# Problems on an Antibody Fv Against a Halobacterial Output Domain Protein

The target is the Halobacterial output domain-containing protein from Halorussus.

Target sequence: MAITTPPREPDSMPVAERHHPPAASEPLSRTVFAALAGAEGVEPTDLDFELYDYLDPEALDALYRHSSSDEGWSVTFAVRDYEVSVESNGRVAVYEIG

Starting antibody, numbered sequentially along each chain: VH: EVQLVESGGGLVQPGRSLRLSCAASGFTFSDYHMHWVRQVPGKGLEWVSGINSGGGLTGYVKSVKGRFTISRDNAKNSLYLQMNSLRAEDTALYYCVKDNLPYDYYGGLGSWGQGTLVTVSS VL: DIQMTQSPSTLSASVGDRVTITCRASQSNDDNLAWYQQKPGKAPKFLIYKASTLHRGTPSRFSGSGDGTEFSLTISSLQPDDFATYYCLEHYSVVGTFGQGTKVEIK

A model of the two together, with the target as the first chain:
Amino acid sequence: MAITTPPREPDSMPVAERHHPPAASEPLSRTVFAALAGAEGVEPTDLDFELYDYLDPEALDALYRHSSSDEGWSVTFAVRDYEVSVESNGRVAVYEIG
Amino acid sequence: EVQLVESGGGLVQPGRSLRLSCAASGFTFSDYHMHWVRQVPGKGLEWVSGINSGGGLTGYVKSVKGRFTISRDNAKNSLYLQMNSLRAEDTALYYCVKDNLPYDYYGGLGSWGQGTLVTVSS
Amino acid sequence: DIQMTQSPSTLSASVGDRVTITCRASQSNDDNLAWYQQKPGKAPKFLIYKASTLHRGTPSRFSGSGDGTEFSLTISSLQPDDFATYYCLEHYSVVGTFGQGTKVEIK
């Protein structure tokens, strides 16, 4: 596996993006996993790593459930060569990191 | 006894940068989530940013995302807030805050420093 | 828009009064609610966490209740030391949201 260090850009575009529906019955971590599969260019069932190896998905899901949305917040964490951003409005964005 | 000592505040012009530091002692720093909370003098409290015990998960209030970066150095028992592209509305007393309970995320914000004042003015 | 709504903004009371402050969360948050007391020029003092658990050193005249979206802080018999501003906090992991505060003043 190669690790790349892309140049810093002022308005970096995500390599994958998903939106977690407001009334979804599925946990947020599933949307995160789907976004990571999109970044890898594979179906979720073909992804060769587990989200659990990088953070506790149940803790992430609990954080999202317990949040207020009117001031807005975001959380950021690294998975392999990606930085994942989750916003209180349900936006999940995946960026390449260097 | 838990001590949290903030530093790095001051007067800066809009658009400039400032780096806050917090020196922690009296507890096992690496076991606790840490936060920055700010307060405009005479106004209410505003949570700004948090970082988990290992440093791998960070959170930000929307108004500072992309401008502020929280970090920690567990070897130095230190918490940091890098504040870029400062605006007048960032003027406040900034508190370093320790979670009440280690590793457990439900216990509220426990110990507070005395704060360091940041003034952003032309 | 939805946020932590704290009421009243100001409360006038006399020593000995029973005082209740309320905090409403925009979404159900179980019992992830804390209360703080702040006096001018000082850092906030931690009073209650998990809606009803008194922090070590909090006087027994303070109590908290609620779950879901409605929470309250009650002072059963107001003392002179209790005139201060009170804040609720919804906090989980690396994210938090404060209410706007309630100033408890002498009548």

The structures and binding effects below are plausible, but all are computed; none has been measured.

## Heavy-chain T58Y + light-chain E90S + light-chain V94M

The starting design is the first incumbent. In its model, heavy-chain T58 (CDR-H2) shares a backbone-backbone hydrogen bond with target T76. Light-chain E90 (CDR-L3) hydrogen-bonds to target S68, and neighboring V94 lightly brushes target L63 and V75. After these mutations, does binding to the target go down?

Prediction: Yes, it goes down, by a large margin, and the incumbent stays. The variant has no reliable modelled placement on the target. One possible factor is that serine lacks glutamate's charge and reach at position 90, though the three mutations cannot be separated.

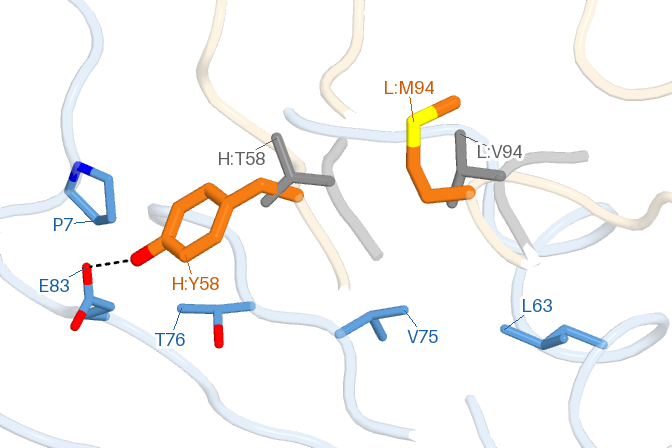
Heavy-chain T58Y and light-chain V94M, with old side chains gray, new ones orange and target residues P7, L63, V75, T76 and E83 blue. Here and below, any dashes link polar atoms that lie close in one sampled model; the text goes by what most predictions agree on, which may be fewer bonds.

## Heavy-chain G59S + heavy-chain Y105I + light-chain T97N

Heavy-chain G59 (CDR-H2) sits lightly against target S74 and V75. Heavy-chain Y105 (CDR-H3) rests on target A59, and light-chain T97 (CDR-L3) on target E71. Classify the effect on interface affinity: enhancing, neutral or detrimental?

Prediction: Detrimental, strongly so; the incumbent stays. None of the three contacts can be confirmed, because the model no longer settles on one binding arrangement. Isoleucine lacks tyrosine's aromatic ring, which may matter at A59, but the blame cannot be divided.

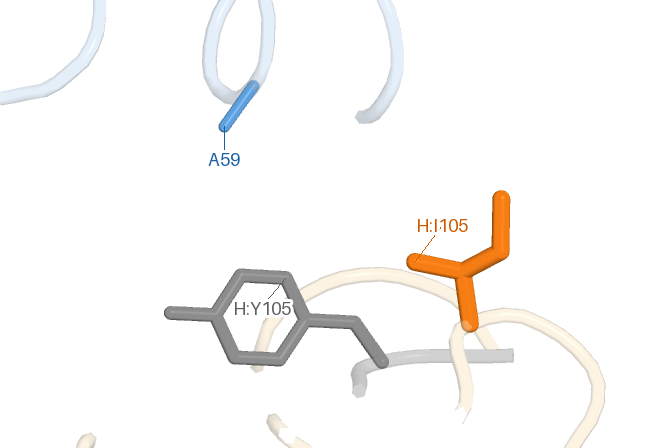
Heavy-chain Y105I laid onto the earlier design's pose, near target A59.

## Heavy-chain L57W + light-chain E90A + light-chain Y92W

Heavy-chain L57 (CDR-H2) packs against target V75 and F77. On the light chain, E90 bonds to target S68, while Y92 (CDR-L3) covers target A62, L63 and H66. Are these mutations likely to be harmful to binding?

Prediction: Yes, likely harmful, and the incumbent stays. The drop is clear, though not extreme, and the interface cannot be placed with confidence. Tryptophan is bulkier than either residue it replaces, so crowding is a plausible cause; the loss of E90's charge may also contribute.

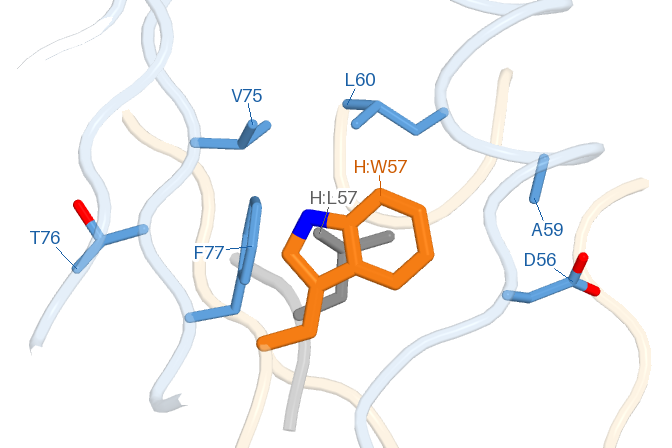
Heavy-chain L57W, with target residues D56, A59, L60, V75, T76 and F77.

## Light-chain N29S + light-chain E90L

Light-chain N29 (CDR-L1) makes only slight contact with target H66. E90 again supplies the hydrogen bond to target S68. Good or bad for binding?

Prediction: Bad, by a wide margin; the incumbent stays. The model offers no trustworthy docking for this variant. Leucine is nonpolar and cannot replace glutamate's side-chain hydrogen bond to S68, which is a likely part of the loss, although N29S came with it.

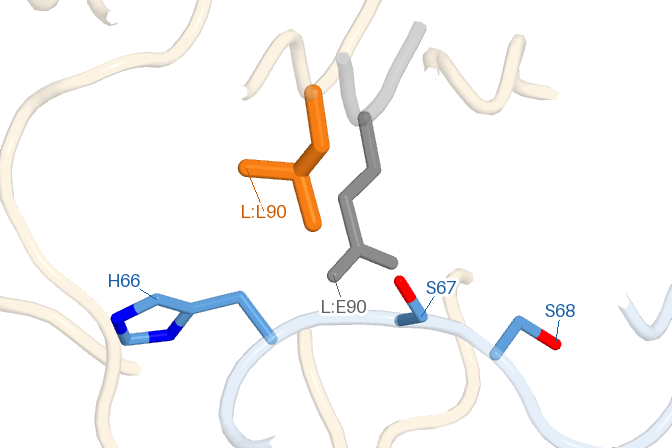
Light-chain E90L, with target residues H66, S67 and S68.

## Heavy-chain G56N + light-chain H91N

Heavy-chain G56 (CDR-H2) lies close to target T76, F77 and A78 but touches them only lightly. Light-chain H91 (CDR-L3) has no lasting contact with the target. What do the two mutations do to the binder's affinity for the target?

Prediction: They lower it greatly, and the incumbent stays. No dependable interface is modelled. The old contacts are too slight to explain so large a fall, and nothing here shows which mutation is responsible.

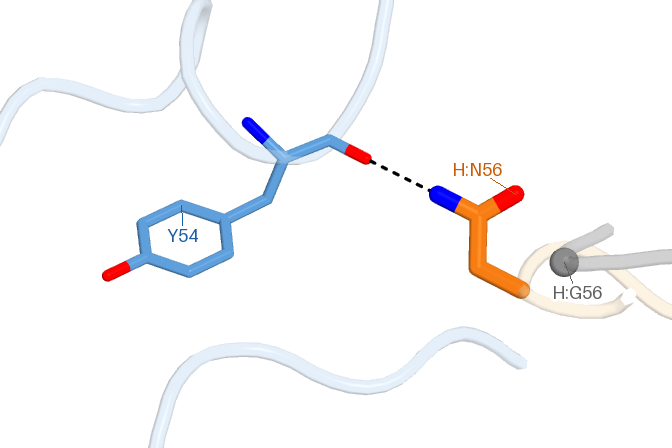
Heavy-chain G56N, with target residue Y54.

## Light-chain N32H + light-chain E90F

Light-chain N32 (CDR-L1) hydrogen-bonds to target H66, and E90 to target S68. True or false: this pair would boost the binder's affinity for the target.

Prediction: False; affinity goes down sharply, and the incumbent stays. The variant's position on the target is uncertain. Phenylalanine is large and nonpolar, so it cannot keep E90's side-chain hydrogen bond. That may weigh heavily, but N32H is not tested alone.

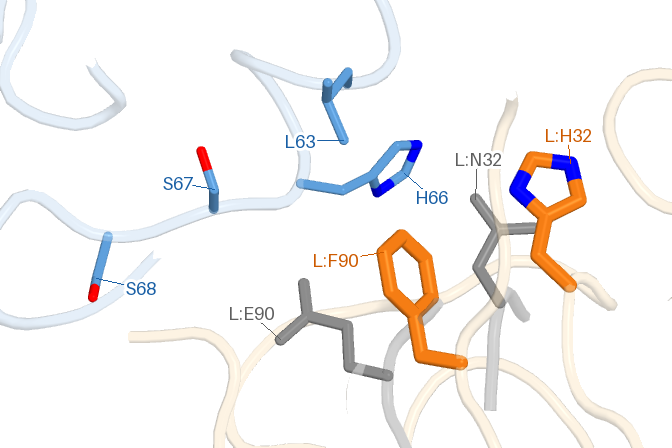
Light-chain E90F and N32H, with target residues L63, H66, S67 and S68.

## Heavy-chain T58S + heavy-chain G59E + light-chain E90P

Heavy-chain T58 pairs through its backbone with target T76, beside G59, which skims target S74 and V75. Light-chain E90 bonds to target S68. With all three changed, is binding going down?

Prediction: Yes, it goes down a long way; the incumbent stays. No firm pose emerges. Proline has neither glutamate's charge nor its hydrogen-bonding side chain, a probable handicap near S68, yet G59E also adds bulk and charge where there was only glycine.

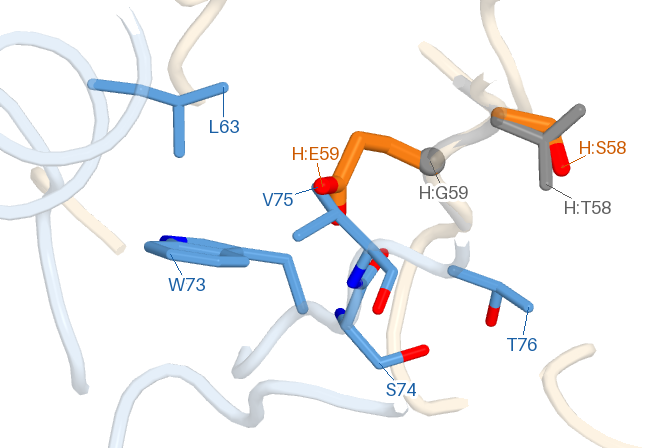
Heavy-chain T58S and G59E laid onto the earlier design's pose, with target residues L63, W73, S74, V75 and T76.

## Heavy-chain G56P + heavy-chain G59K + light-chain N29F

Both heavy-chain glycines lie lightly along the target, G56 by T76, F77 and A78, and G59 by S74 and V75. Light-chain N29 grazes target H66. Is the combined effect enhancing, neutral or detrimental?

Prediction: Detrimental, again by a large margin, so the incumbent stays. The model cannot say where this variant sits. All three replacements are bulkier than the originals, which suggests crowding, but the share of each is unknown.

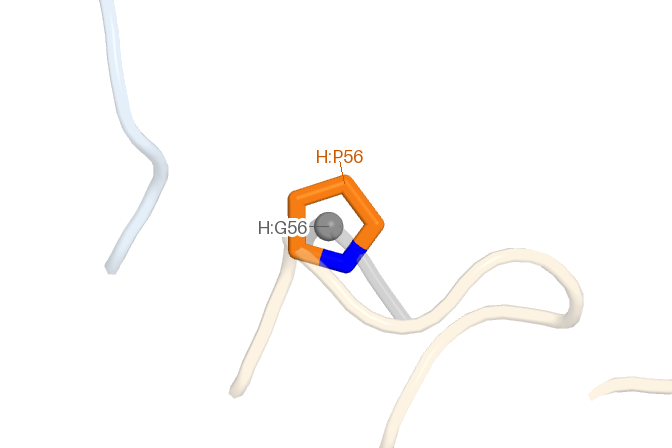
Heavy-chain G56P laid onto the earlier design's pose, with no target residue close enough to be drawn.

## Heavy-chain G56N + heavy-chain L101F + light-chain S93L

Heavy-chain G56 has its light contacts with target T76, F77 and A78. Heavy-chain L101 (CDR-H3) holds no steady contact, and light-chain S93 (CDR-L3) only brushes target L63. Is this trio likely to be harmful?

Prediction: No, likely beneficial, and by a large margin; this variant becomes the incumbent. The pose shifts. N56 gains a backbone-backbone bond with target A78, and L93 packs against target A59, L60 and L63, while F101 still touches nothing steadily. Leucine's larger nonpolar surface probably helps, though the gain belongs to the trio.

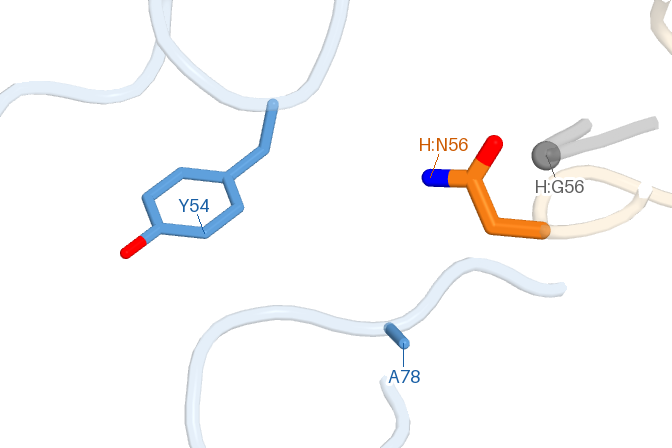
Heavy-chain G56N, with target residues Y54 and A78.

## Heavy-chain L57I + heavy-chain G59K + light-chain Y92N

In the new incumbent, heavy-chain L57 packs on target F77 and G59 stays near S74 and V75. Light-chain Y92 covers target A62, L63 and H66. Good or bad for binding?

Prediction: Bad, and severely; the incumbent stays. Confidence in the modelled interface is lost. Asparagine is smaller and lacks tyrosine's ring, so it may cover the target's nonpolar patch poorly, but the other two mutations may share the cost.

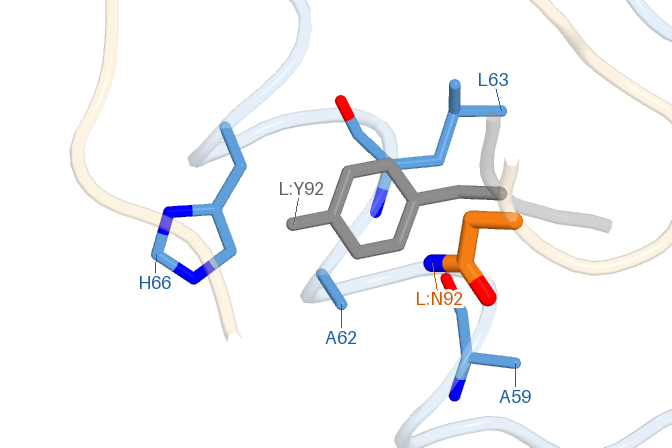
Light-chain Y92N laid onto the earlier design's pose, with target residues A59, A62, L63 and H66.

## Heavy-chain L57W + light-chain E90N

Heavy-chain L57 packs on target F77. Light-chain E90 now lies against target S67, and its side chain bonds to the backbone of S68. What does this pair do to affinity?

Prediction: It lowers it greatly, and the incumbent stays. The partners have no convincing modelled fit. Asparagine is polar but shorter than glutamate and uncharged, which may weaken its hold near the serines; tryptophan's bulk is an equally open suspect.

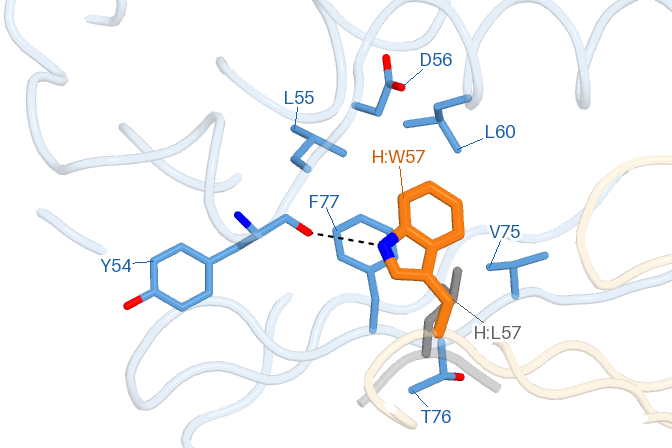
Heavy-chain L57W, with target residues Y54, L55, D56, L60, V75, T76 and F77.

## Heavy-chain D99G + light-chain H91Q

Neither heavy-chain D99 (CDR-H3) nor light-chain H91 has a steady target contact. True or false: the pair would boost the binder's affinity for the target.

Prediction: True, affinity goes up clearly, and this variant becomes the incumbent. G99 and Q91 still touch nothing steadily. Elsewhere, the heavy-chain N56 side chain gains a bond to the backbone of target A78, while light-chain Q27 loses its packing on target H66. Heavy-chain K65 also comes near target R8, a like charge. These mixed changes do not clearly explain the gain.

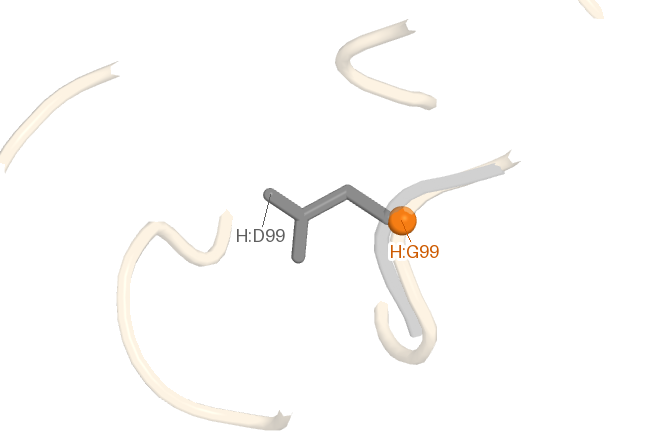
Heavy-chain D99G, with no target residue close enough to be drawn.

## Heavy-chain L57K + light-chain L93A

Heavy-chain L57 packs on target F77, and light-chain L93 on target A59, L60 and L63. With both changed, does binding go down?

Prediction: Yes, it goes down heavily; the incumbent stays. No secure pose is found. Both mutations cut nonpolar contact, one by adding charge and the other by shrinking the side chain, so weaker hydrophobic packing is a reasonable inference.

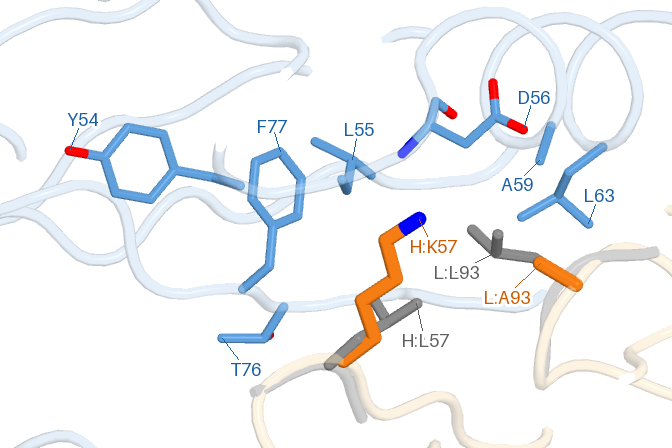
Light-chain L93A and heavy-chain L57K laid onto the earlier design's pose, with target residues Y54, L55, D56, A59, L63, T76 and F77.

## Heavy-chain Y103N + heavy-chain G110D

Both residues belong to CDR-H3, and neither steadily touches the target. Classify the effect: enhancing, neutral or detrimental?

Prediction: Enhancing, by a clear step, and this variant becomes the incumbent. N103 and D110 remain out of contact. Heavy-chain G55 gains a backbone-backbone bond with target T5, but heavy-chain N56 loses a side-chain bond to the backbone of Y54, and light-chain M4 a backbone pairing with S68. The contacts leave the improvement largely unexplained.

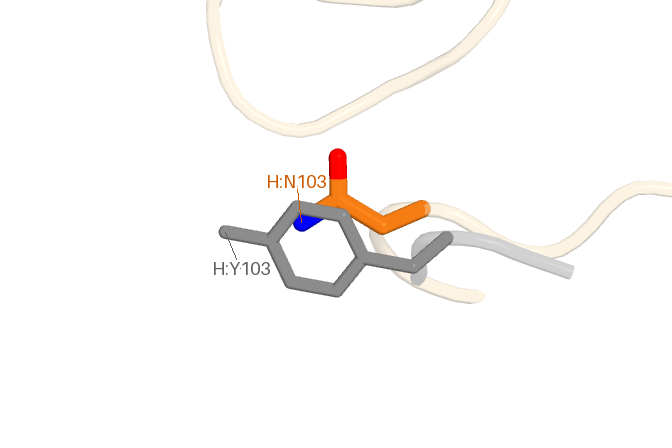
Heavy-chain Y103N, with no target residue close enough to be drawn.

## Heavy-chain G55R + light-chain E90D + light-chain Y92N

Heavy-chain G55 bonds through its backbone to target T5. Light-chain E90 bonds to and packs on target S68, and Y92 covers target A62, L63, H66 and S67. Is this trio likely to be harmful?

Prediction: Yes, likely harmful, and severely; the incumbent stays. R55 only grazes target T4, and the T5 bonds are gone. D90 turns to H66 and the backbone of S67, while N92 keeps much of its packing and adds bonds to H66 and the backbone of L63. Aspartate keeps the charge but is shorter, which may explain the lost S68 contact. New bonds do not rescue the variant.

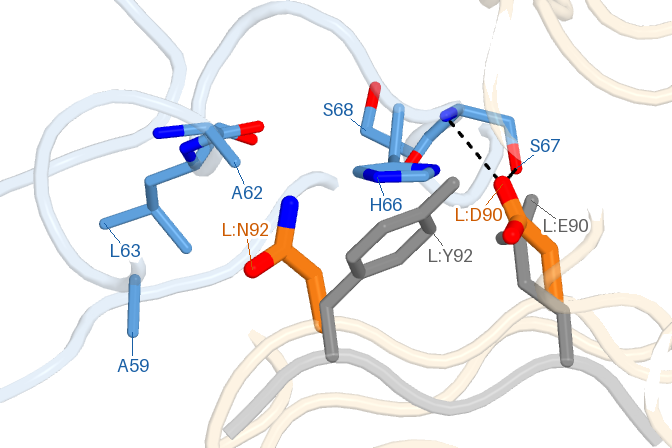
Light-chain Y92N and E90D, with target residues A59, A62, L63, H66, S67 and S68.

## The final design

The best-ranked variant is the one from Y103N + G110D, which also carries heavy-chain G56N, L101F and D99G and light-chain S93L and H91Q. It is predicted to bind far better than the start.

Final sequence: VH: EVQLVESGGGLVQPGRSLRLSCAASGFTFSDYHMHWVRQVPGKGLEWVSGINSGGNLTGYVKSVKGRFTISRDNAKNSLYLQMNSLRAEDTALYYCVKGNFPNDYYGGLDSWGQGTLVTVSS VL: DIQMTQSPSTLSASVGDRVTITCRASQSNDDNLAWYQQKPGKAPKFLIYKASTLHRGTPSRFSGSGDGTEFSLTISSLQPDDFATYYCLEQYLVVGTFGQGTKVEIK

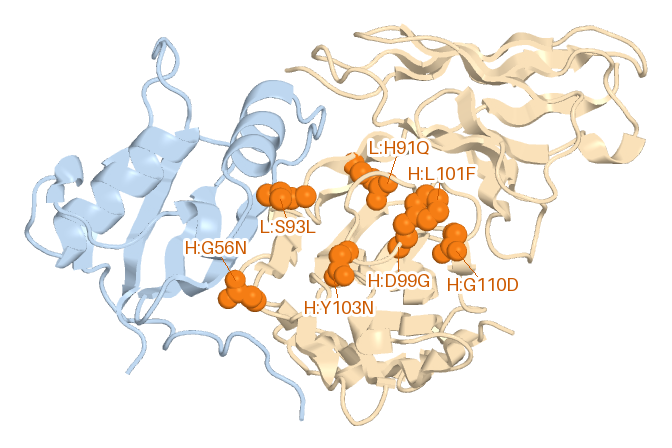
The whole final complex, with the target pale blue, the binder pale orange and the side chains that differ from the start shown as orange spheres.

## What this target wants from a binder

The predictions favor a heavy-chain CDR-H2 stretch that runs along the target, with backbone bonds from G55, N56, T58, Y60 and K62 to T5, A78, T76, S74 and G72. Small residues suit positions 55 and 59: every bulkier replacement there came in a losing variant. Position 56 accepts asparagine in one combination but not in another, so its partners matter. Position 57 favors leucine beside F77; tryptophan, isoleucine and lysine all appear only in losses.

On the light chain, the predictions favor nonpolar or aromatic cover from Y92, L93 and V95 over A59, L60, A62, L63 and W73. Position 90 favors glutamate near S67 and S68. All seven replacements tried there accompany losses, even aspartate, though never alone.

Avoid trading these side chains for poorly matched size or polarity. The gains that came with non-contacting CDR-H3 mutations are a reminder that contacts do not explain everything.